A leucine on one of the target's helices sat at the center of this binding site, with side chains from both the binder's sheet and its helix gathered around it. The target was a TetR family transcriptional regulator from Pseudomonas, and the design was a 94-residue minibinder.

Target sequence: MLPQQPTLRDALTLIVEMIVTEHRIAPALHKAIHEELPSTVRHMAKDEEHLQRQFSQVLRPFMKNVPDPELSIYLMGVAAHAIIHTVTADRPDLLGNPRFVIEVVTLLENYLSRTDEGISG

Starting binder: SEEENKVYYARIRILRKGKILLEYTFVFNAKTRRLVIYVGGLPEPYIFNIPKDDIERVRNFIKRMREIGREVLEESDDPDLEVEVEVKIEPAPN

A model of the two together, with the target as the first chain:
């Protein structure tokens, strides 16, 4: 289980760093898994549910004013995965750039935080 | 064919200074078309039923794991990175 974090940004950083580190360690392996195994395996349905539960556990304390927290976590996960996967294939040099993690975290933080302001306004 | 009665196994480990950073184990029973994927650090494996049209793709992926391991090592600039690969092909149980 992922450890609880003191802020939303720290929680997002933990998640994004975990995914980026995995892809940075062995880009050729992750590329082969994605491209060579059949589409049945591509979305490892059980893996998505497991990761979503871990992400929910870490992120939910910061999402009390989000109208549909589980949908938002799902969309964030899809977006982050798509970004990191595309970068792994097209721009693997970015996986080692610490600015990349910062930018992805900022994007996700802005998304998750907008609901508090939009709803209260 | 005889390939339809075999179990294909591959394990790949990525290590740095003796510590395992990443580990995948793929076990494919071509007779039952069941693929099991063990990921280091996760409590349970993933289990998939592979369509008949995809059997050869899964077999070929597992069989070439040593080549994938060489690609991982060749793309890395880390002199401390190590890759261990084990591939086995055995008769399927009755």
């Amino acid at each position: 289980m992922l450890p609880q974090q003191p802020t939303l940004r720290d929680a997002l950083t933990l998640i994004v760093e975990m995914i980026v580190t995995e892809h940075r360690i062995a880009p050729a392996l992750h590329k082969a898994i994605h491209e060579e195994l059949p589409s049945t395996v591509r979305h490892m349905a059980k893996d998505e549910e497991h990761l979503q539960r871990q992400f929910s556990q870490v992120l939910r304390p910061f999402m009390k004013n989000v109208p549909d927290p589980e949908l938002s976590i799902y969309l964030m996960g899809v977006a982050a995965h798509a970004i990191i996967h595309t970068v792994t294939a097209d721009r693997p040099d970015l996986l080692g750039n610490p600015r990349f993690v910062i930018e992805v975290v900022t994007l996700l933080e802005n998304y998750l935080s907008r609901t508090d302001e939009g709803i209260s306004g | 064919s005889e390939e339809e009665n075999k179990v294909y196994y591959a394990r790949i480990r990525i290590l740095r200074k003796g510590k395992i950073l990443l580990e995948y184990t793929f076990v494919f029973n071509a007779k039952t078309r069941r693929l099991v994927i063990y990921v280091g650090g996760l409590p349970e494996p993933y289990i998939f039923n592979i369509p008949k049209d995809d059997i050869e793709r899964v077999r070929n992926f597992i069989k070439r794991m040593r080549e994938i391991g060489r690609e991982v090592l060749e793309e890395s600039d880390d002199p401390d990175l190590e890759v261990e690969v084990e591939v086995k092909i055995e008769p399927a149980p009755n």

That leucine, target L29, met binder I12, Y24, I68 and V72. Farther along, binder F61 rested against target A32, I33, E36 and L37. Below, target residues are always marked as such, and all others belong to the binder.

Each mutant was built on the best design so far, the incumbent, and compared with it. All structures and outcomes here were computed, and no affinity was measured.

## Mutant 1: I50A and P51E

The I50A/P51E mutant showed unchanged predicted binding. I50, on strand 4, had only grazed target P38 and V41, and loop residue P51 had brushed target T40. Neither replacement kept a steady contact, suggesting that these fringe interactions were worth little.

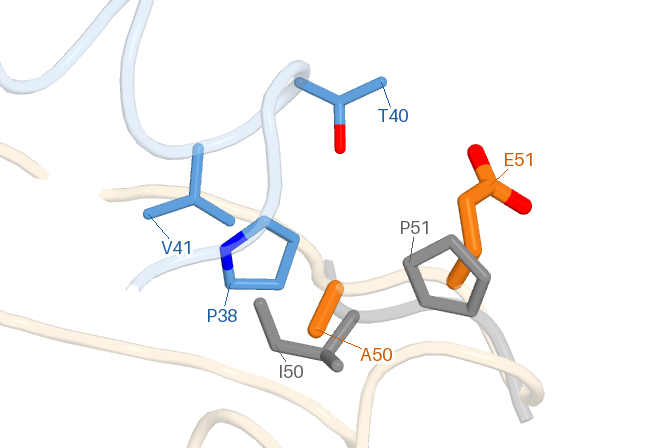
I50A and P51E beside target P38, T40 and V41, with old side chains in gray, new ones in orange and target residues in blue. Only one of the repeated predictions is pictured each time, with dashes for its possible hydrogen bonds; the discussion ignores those that don't recur across predictions.

## Mutant 2: L22Q and F61I

In simulations, L22Q/F61I was predicted to bind about as favorably as the incumbent. On strand 2, Q22 traded packing against target E22 for hydrogen bonds to that residue's backbone and to target H30. On the helix, the smaller I61 no longer reached target I33, while Y24 and R57 lost hydrogen bonds. Gains and losses may have canceled.

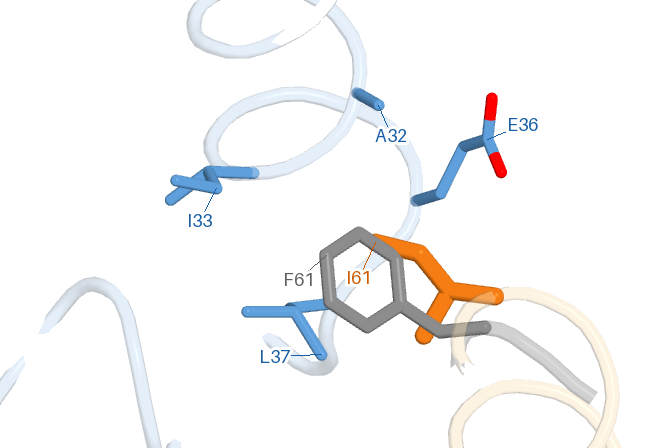
F61I with target A32, I33, E36 and L37.

## Mutant 3: I37V and E75Q

Per the model, I37V with E75Q probably did not alter affinity. Shortening I37 on strand 3 removed only a faint contact with target V41. On the helix, Q75 lay against target P27 and A28 and hydrogen-bonded to the latter's backbone, just as glutamate had. Such a bond needs no charge.

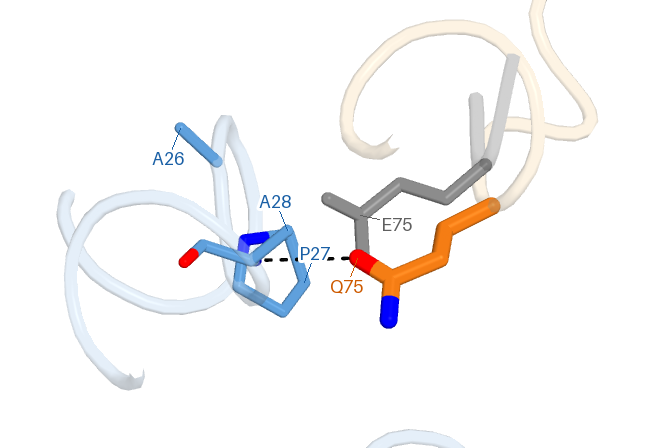
E75Q with target A26, P27 and A28.

## Mutant 4: I12K and E75N

In this model, I12K with E75N appeared to leave the binder far worse at binding. No reliable pose emerged, so the new contacts were unknown. I12, on strand 1, had leaned on target L29, and lysine probably put a charge into that hydrophobic cluster. The shorter N75 may also have fallen short of the backbone of target A28.

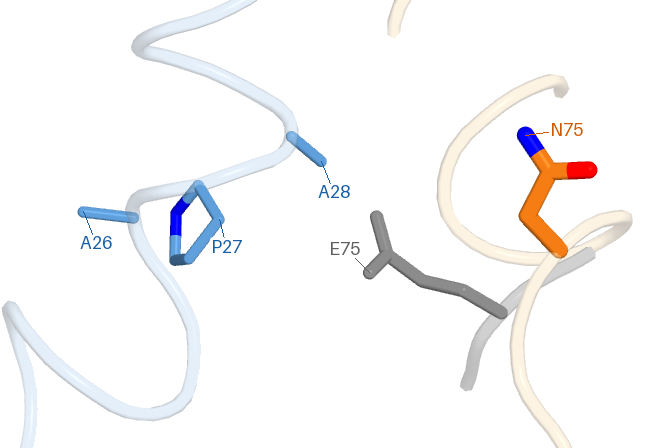
E75N with target A26, P27 and A28.

## Mutant 5: P43W and Y46K

The P43W/Y46K mutant showed essentially unchanged computed binding. Y46, on strand 4, had touched target M44, K46 and D47, hydrogen-bonding to the aspartate. Lysine kept only target D47, with a salt bridge that may have repaid the lost packing. In the loop, W43 merely skimmed target H50.

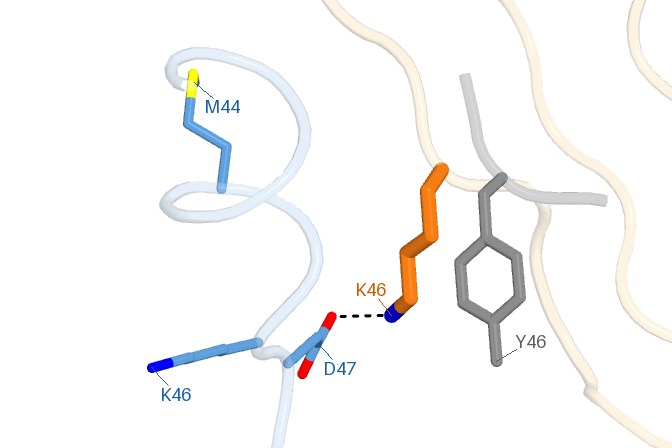
Binder Y46K with target M44, K46 and D47.

## Mutant 6: V27I and E75Q

In simulations of the complex, V27I/E75Q was predicted to bind about as well as the incumbent. Position 27, on strand 2, made no lasting target contact with either side chain. Q75 again held the backbone of target A28, and losing its contact with target P27 carried no apparent cost.

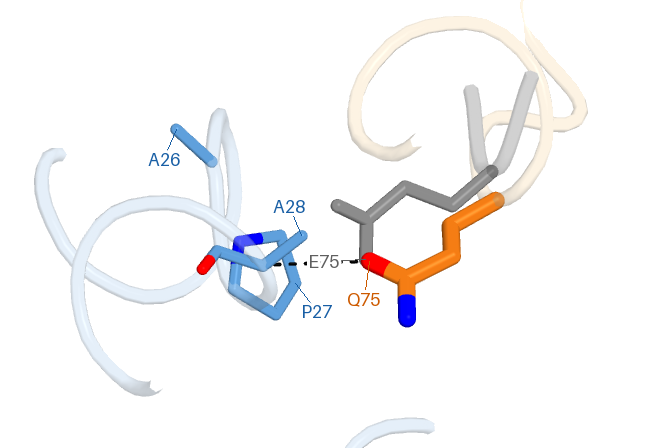
E75Q beside target A26, P27 and A28.

## Mutant 7: F48I and D54N

F48I with D54N probably left affinity where it was, according to the model. The F48 ring on strand 4 had spanned target T40, V41 and M44, whereas isoleucine reached only the valine. On the helix, N54 stayed against target P38. The ring's extra reach seemed dispensable.

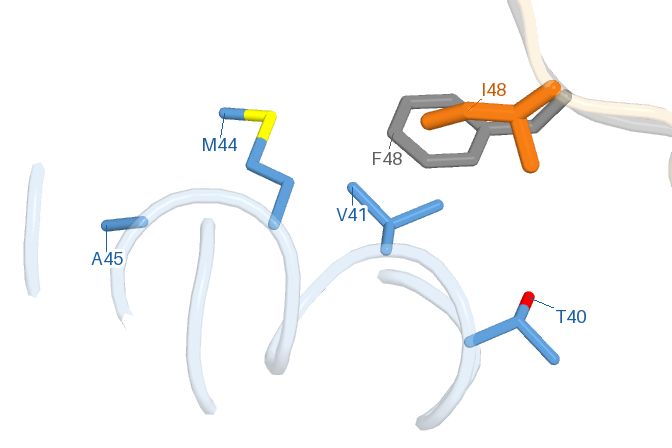
F48I with target T40, V41, M44 and A45.

## Mutant 8: L42E and E75Q

In this model, L42E with E75Q appeared to make the binder better at binding. Loop residue L42 had brushed target H50, E42 had no steady partner, and Q75 kept the glutamate's contacts, so the interface did not explain the gain. The earlier ties involving E75Q hinted at a role for L42E, but neither mutation was tested alone. Both were carried forward in the new incumbent.

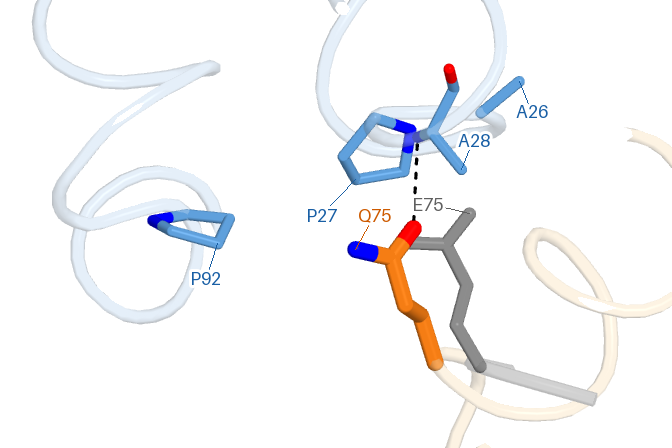
E75Q with target A26, P27, A28 and P92.

## Mutant 9: D54G and F61N

The D54G/F61N mutant showed sharply reduced predicted binding and could not be placed reliably on the target. D54 had touched target P38, and F61 had covered target A32, I33 and L37. A small, polar asparagine probably suited that nonpolar patch poorly, and glycine may have loosened the binder's helix too.

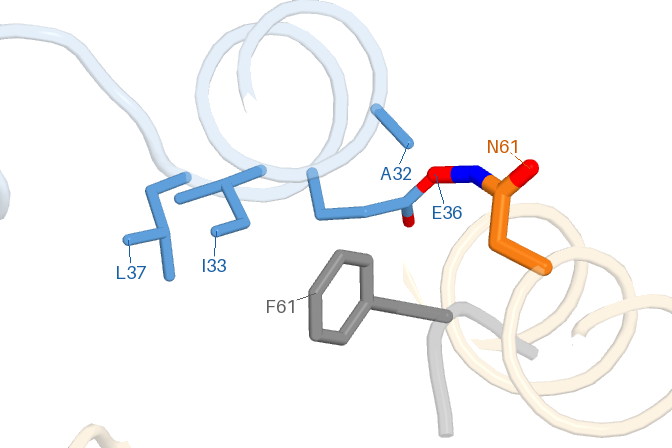
F61N with target A32, I33, E36 and L37.

## Mutant 10: D54E and V72D

In simulations, D54E/V72D was predicted to bind about as favorably as the incumbent. E54 stayed on target P38. Helix residue V72 had nestled against target A26, A28 and L29, and aspartate found hydrogen bonds to the backbone of the last two. Free backbone NH groups near a helix's start suit a carboxylate, which may have offset losses such as Q75's bond to target A28.

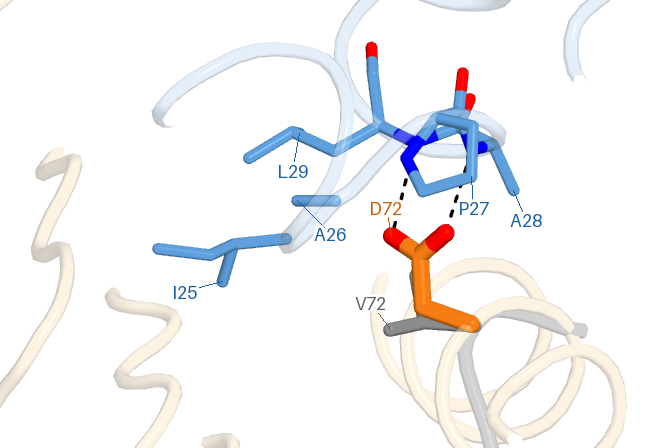
V72D with target I25, A26, P27, A28 and L29.

## Mutant 11: I14G and I50V

Per the model, I14G with I50V probably did not change affinity. Glycine gave up I14's contacts from strand 1 to target I25 and A26, while V50 remained marginal. Neighbors may have compensated, since L22 now reached target A26 and F26 reached target L29.

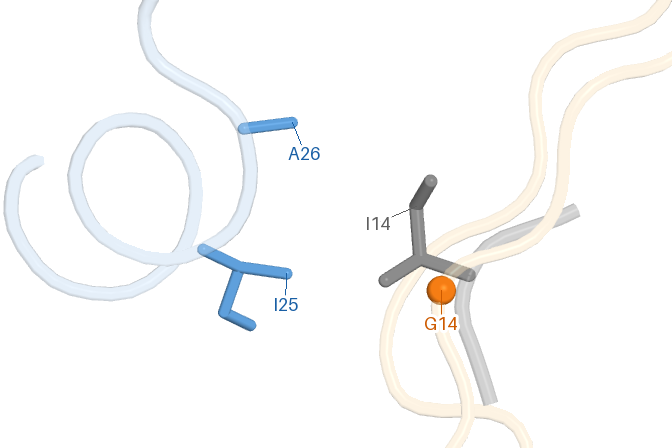
I14G with target I25 and A26.

## Mutant 12: I14P and Y46W

As modelled, I14P with Y46W left the binder no better or worse at binding. P14 kept target I25 but lost target A26. W46 exchanged the tyrosine's hydrogen bond to target D47 for packing against target K46. Both positions again looked tolerant.

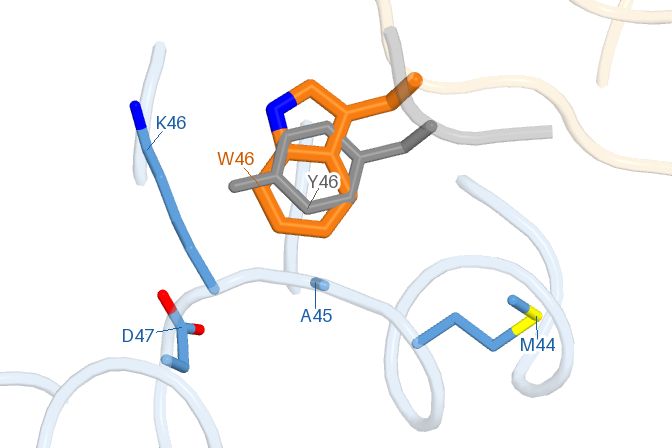
Binder Y46W with target M44, A45, K46 and D47.

## Mutant 13: R34E and R59I

The R34E/R59I mutant showed unchanged predicted binding. Neither position 34 on strand 3 nor position 59 on the helix steadily engaged the target, before or after. That probably explained why a sizable shift in charge made so little difference.

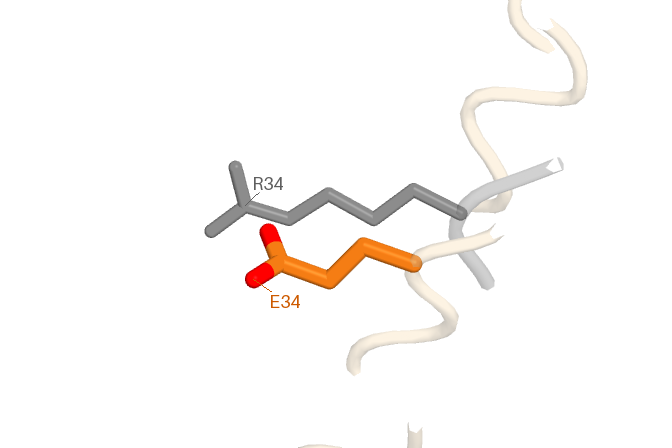
R34E, with no target residue near enough to draw.

## Mutant 14: F48T and Q75M

In the simulated complex, F48T/Q75M was predicted to bind about as well as the incumbent. F48 had rested on target V41 and M44, while threonine only grazed target T40 and V41. M75 lost the hydrogen bond to target A28 but kept the packing there and extended to target P92, perhaps an even trade.

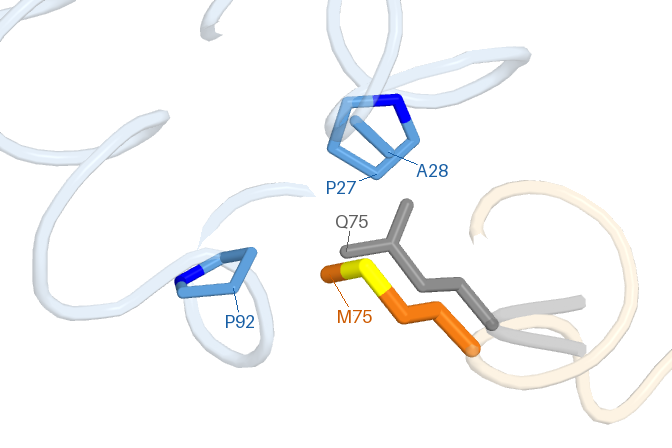
Q75M with target P27, A28 and P92.

## Mutant 15: L22Q and R57E

Per the model, L22Q with R57E probably boosted affinity. Q22 preserved leucine's contacts with target E22 and I25, and its amide added hydrogen bonds to target H30 and the backbone of target E22. Nearby, Y24 moved its hydrogen bond to target E22 and settled against target H30.

E57 gave up arginine's bonds to the backbone of target E36 and L37 and leaned on target P38 instead. The network around Q22 was a plausible source of the gain, though the pairing left that unproven. This mutant became the incumbent.

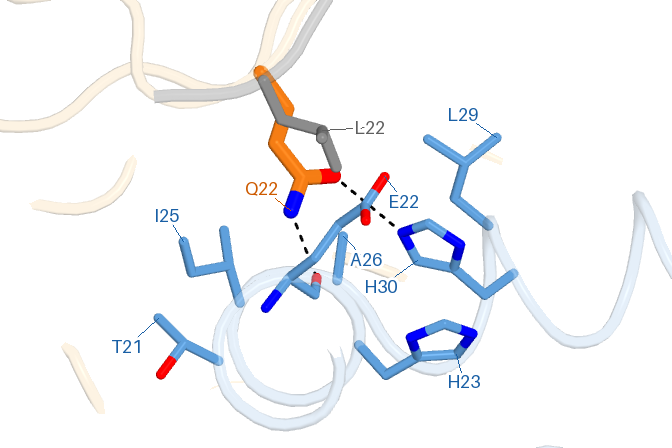
Binder L22Q with nearby target residues, including E22, I25, L29 and H30.

## Mutant 16: L21F and Q22R

In this model, L21F with Q22R appeared to make binding far worse. On strand 2, F21 spread beyond leucine's contact with target I25 to target T21 and E22. R22 formed a salt bridge with target E22 but lost glutamine's hydrogen bonds, while I14 left target I25 and Y24 left target H30. The bulkier pair may have disrupted a close fit.

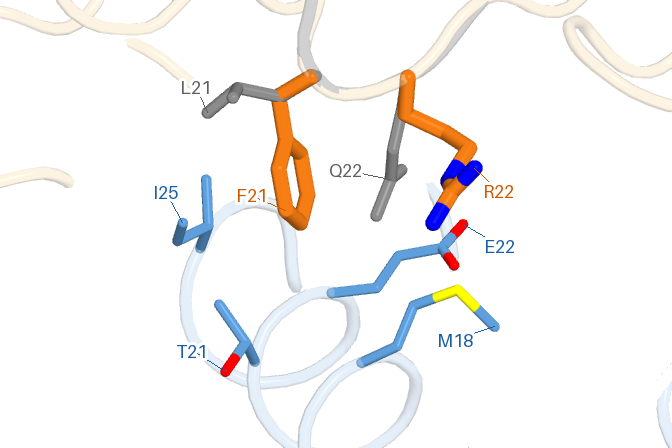
Q22R and L21F with target M18, T21, E22 and I25, the old binder overlaid on the new pose.

## Mutant 17: I14Y and F61Y

The I14Y/F61Y mutant showed greatly reduced predicted binding, with no trustworthy pose to inspect. Y61 may have pushed a hydroxyl into the nonpolar patch formed by target A32, I33 and L37. Alternatively, position 14, which had tolerated smaller residues, may have lacked room for a ring beside target I25 and A26.

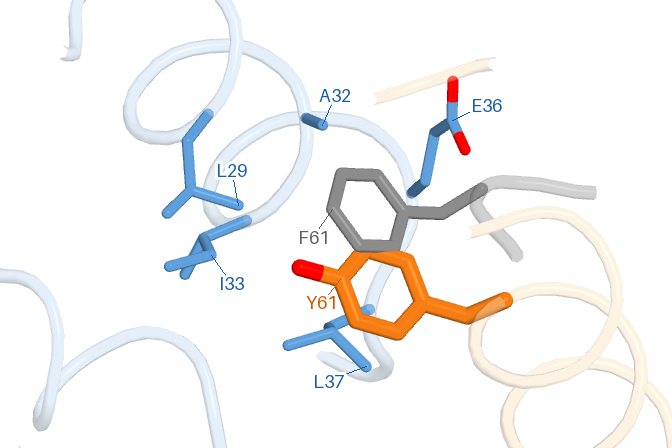
F61Y with target L29, A32, I33, E36 and L37.

## Mutant 18: Q22I and E42V

In simulations, Q22I/E42V was predicted to bind less favorably than the incumbent. I22 still touched target E22 and I25, but its side chain could not hydrogen-bond, and Y24 lost its bond to target E22 and its packing against target H30. V42 gained contact with target H50. The broken polar network was a likely cause, although removing E42 may also have mattered.

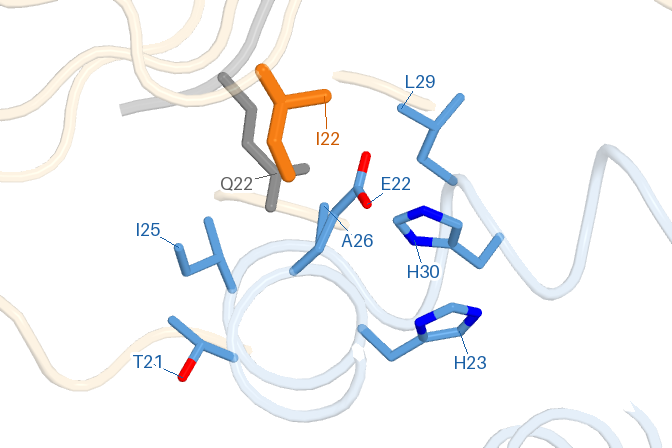
Binder Q22I with nearby target residues, including E22, I25, L29 and H30.

## Mutant 19: E57R and L81Y

Per the model, E57R with L81Y probably raised affinity. The restored R57 regained its hydrogen bonds to the backbone of target E36 and L37, despite the nearby positive charge of target R42, and F61 picked up target E36. On strand 5, L81 had hardly reached target I25, whereas the longer tyrosine hydrogen-bonded to its backbone. Either mutation could have driven the gain, and both were kept.

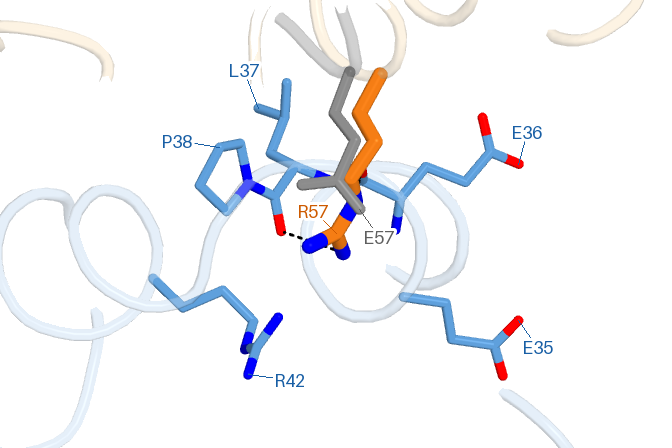
E57R with target E35, E36, L37, P38 and R42.

## What the predictions favored

Mutant 19 was the best design overall, with far better predicted binding than the start. It carried L22Q, L42E, E75Q and L81Y, with position 57 back at its original arginine.

Final binder: SEEENKVYYARIRILRKGKILQEYTFVFNAKTRRLVIYVGGEPEPYIFNIPKDDIERVRNFIKRMREIGREVLEQSDDPDYEVEVEVKIEPAPN

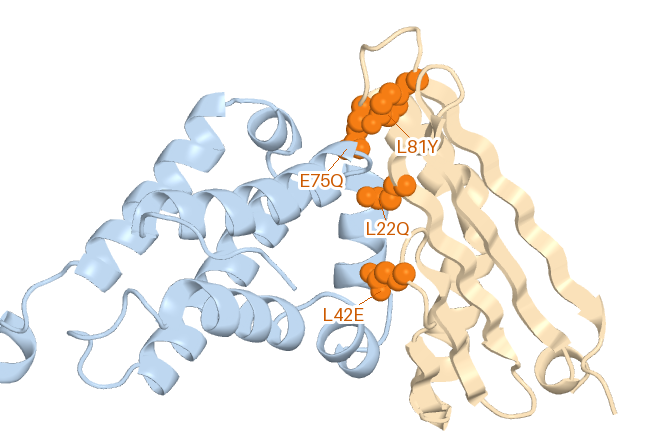
The final complex, with the target in pale blue, the binder in pale orange and side chains that differ from the start as orange spheres.

The predictions favored a hydrophobic center, with I12, Y24, F26, F61, I68 and V72 covering the surface around target L29, A32, I33 and L37. Isoleucine was tolerated at 61, but mutants with asparagine or tyrosine there, or lysine at 12, fared far worse. Each carried a second mutation, so these were warnings rather than proof.

Around that center, the best-predicted design used side chains that hydrogen-bonded to the target's backbone: Q22 to target E22, R57 to target E36 and L37, Q75 to target A28, and Y81 to target I25. Glutamine at 22 also reached target H30, and mutants replacing it with arginine or isoleucine lost ground. E42 arrived with a gain that its contacts did not explain.

Positions 46, 48 and 50 accepted varied side chains, and 14 accepted smaller ones, while added bulk at 14 or 21 appeared only in mutants with large predicted losses. Overall, the predictions favored keeping 12 and 61 nonpolar, avoiding crowding near target I25, and lining the rim with polar groups able to reach the target's backbone.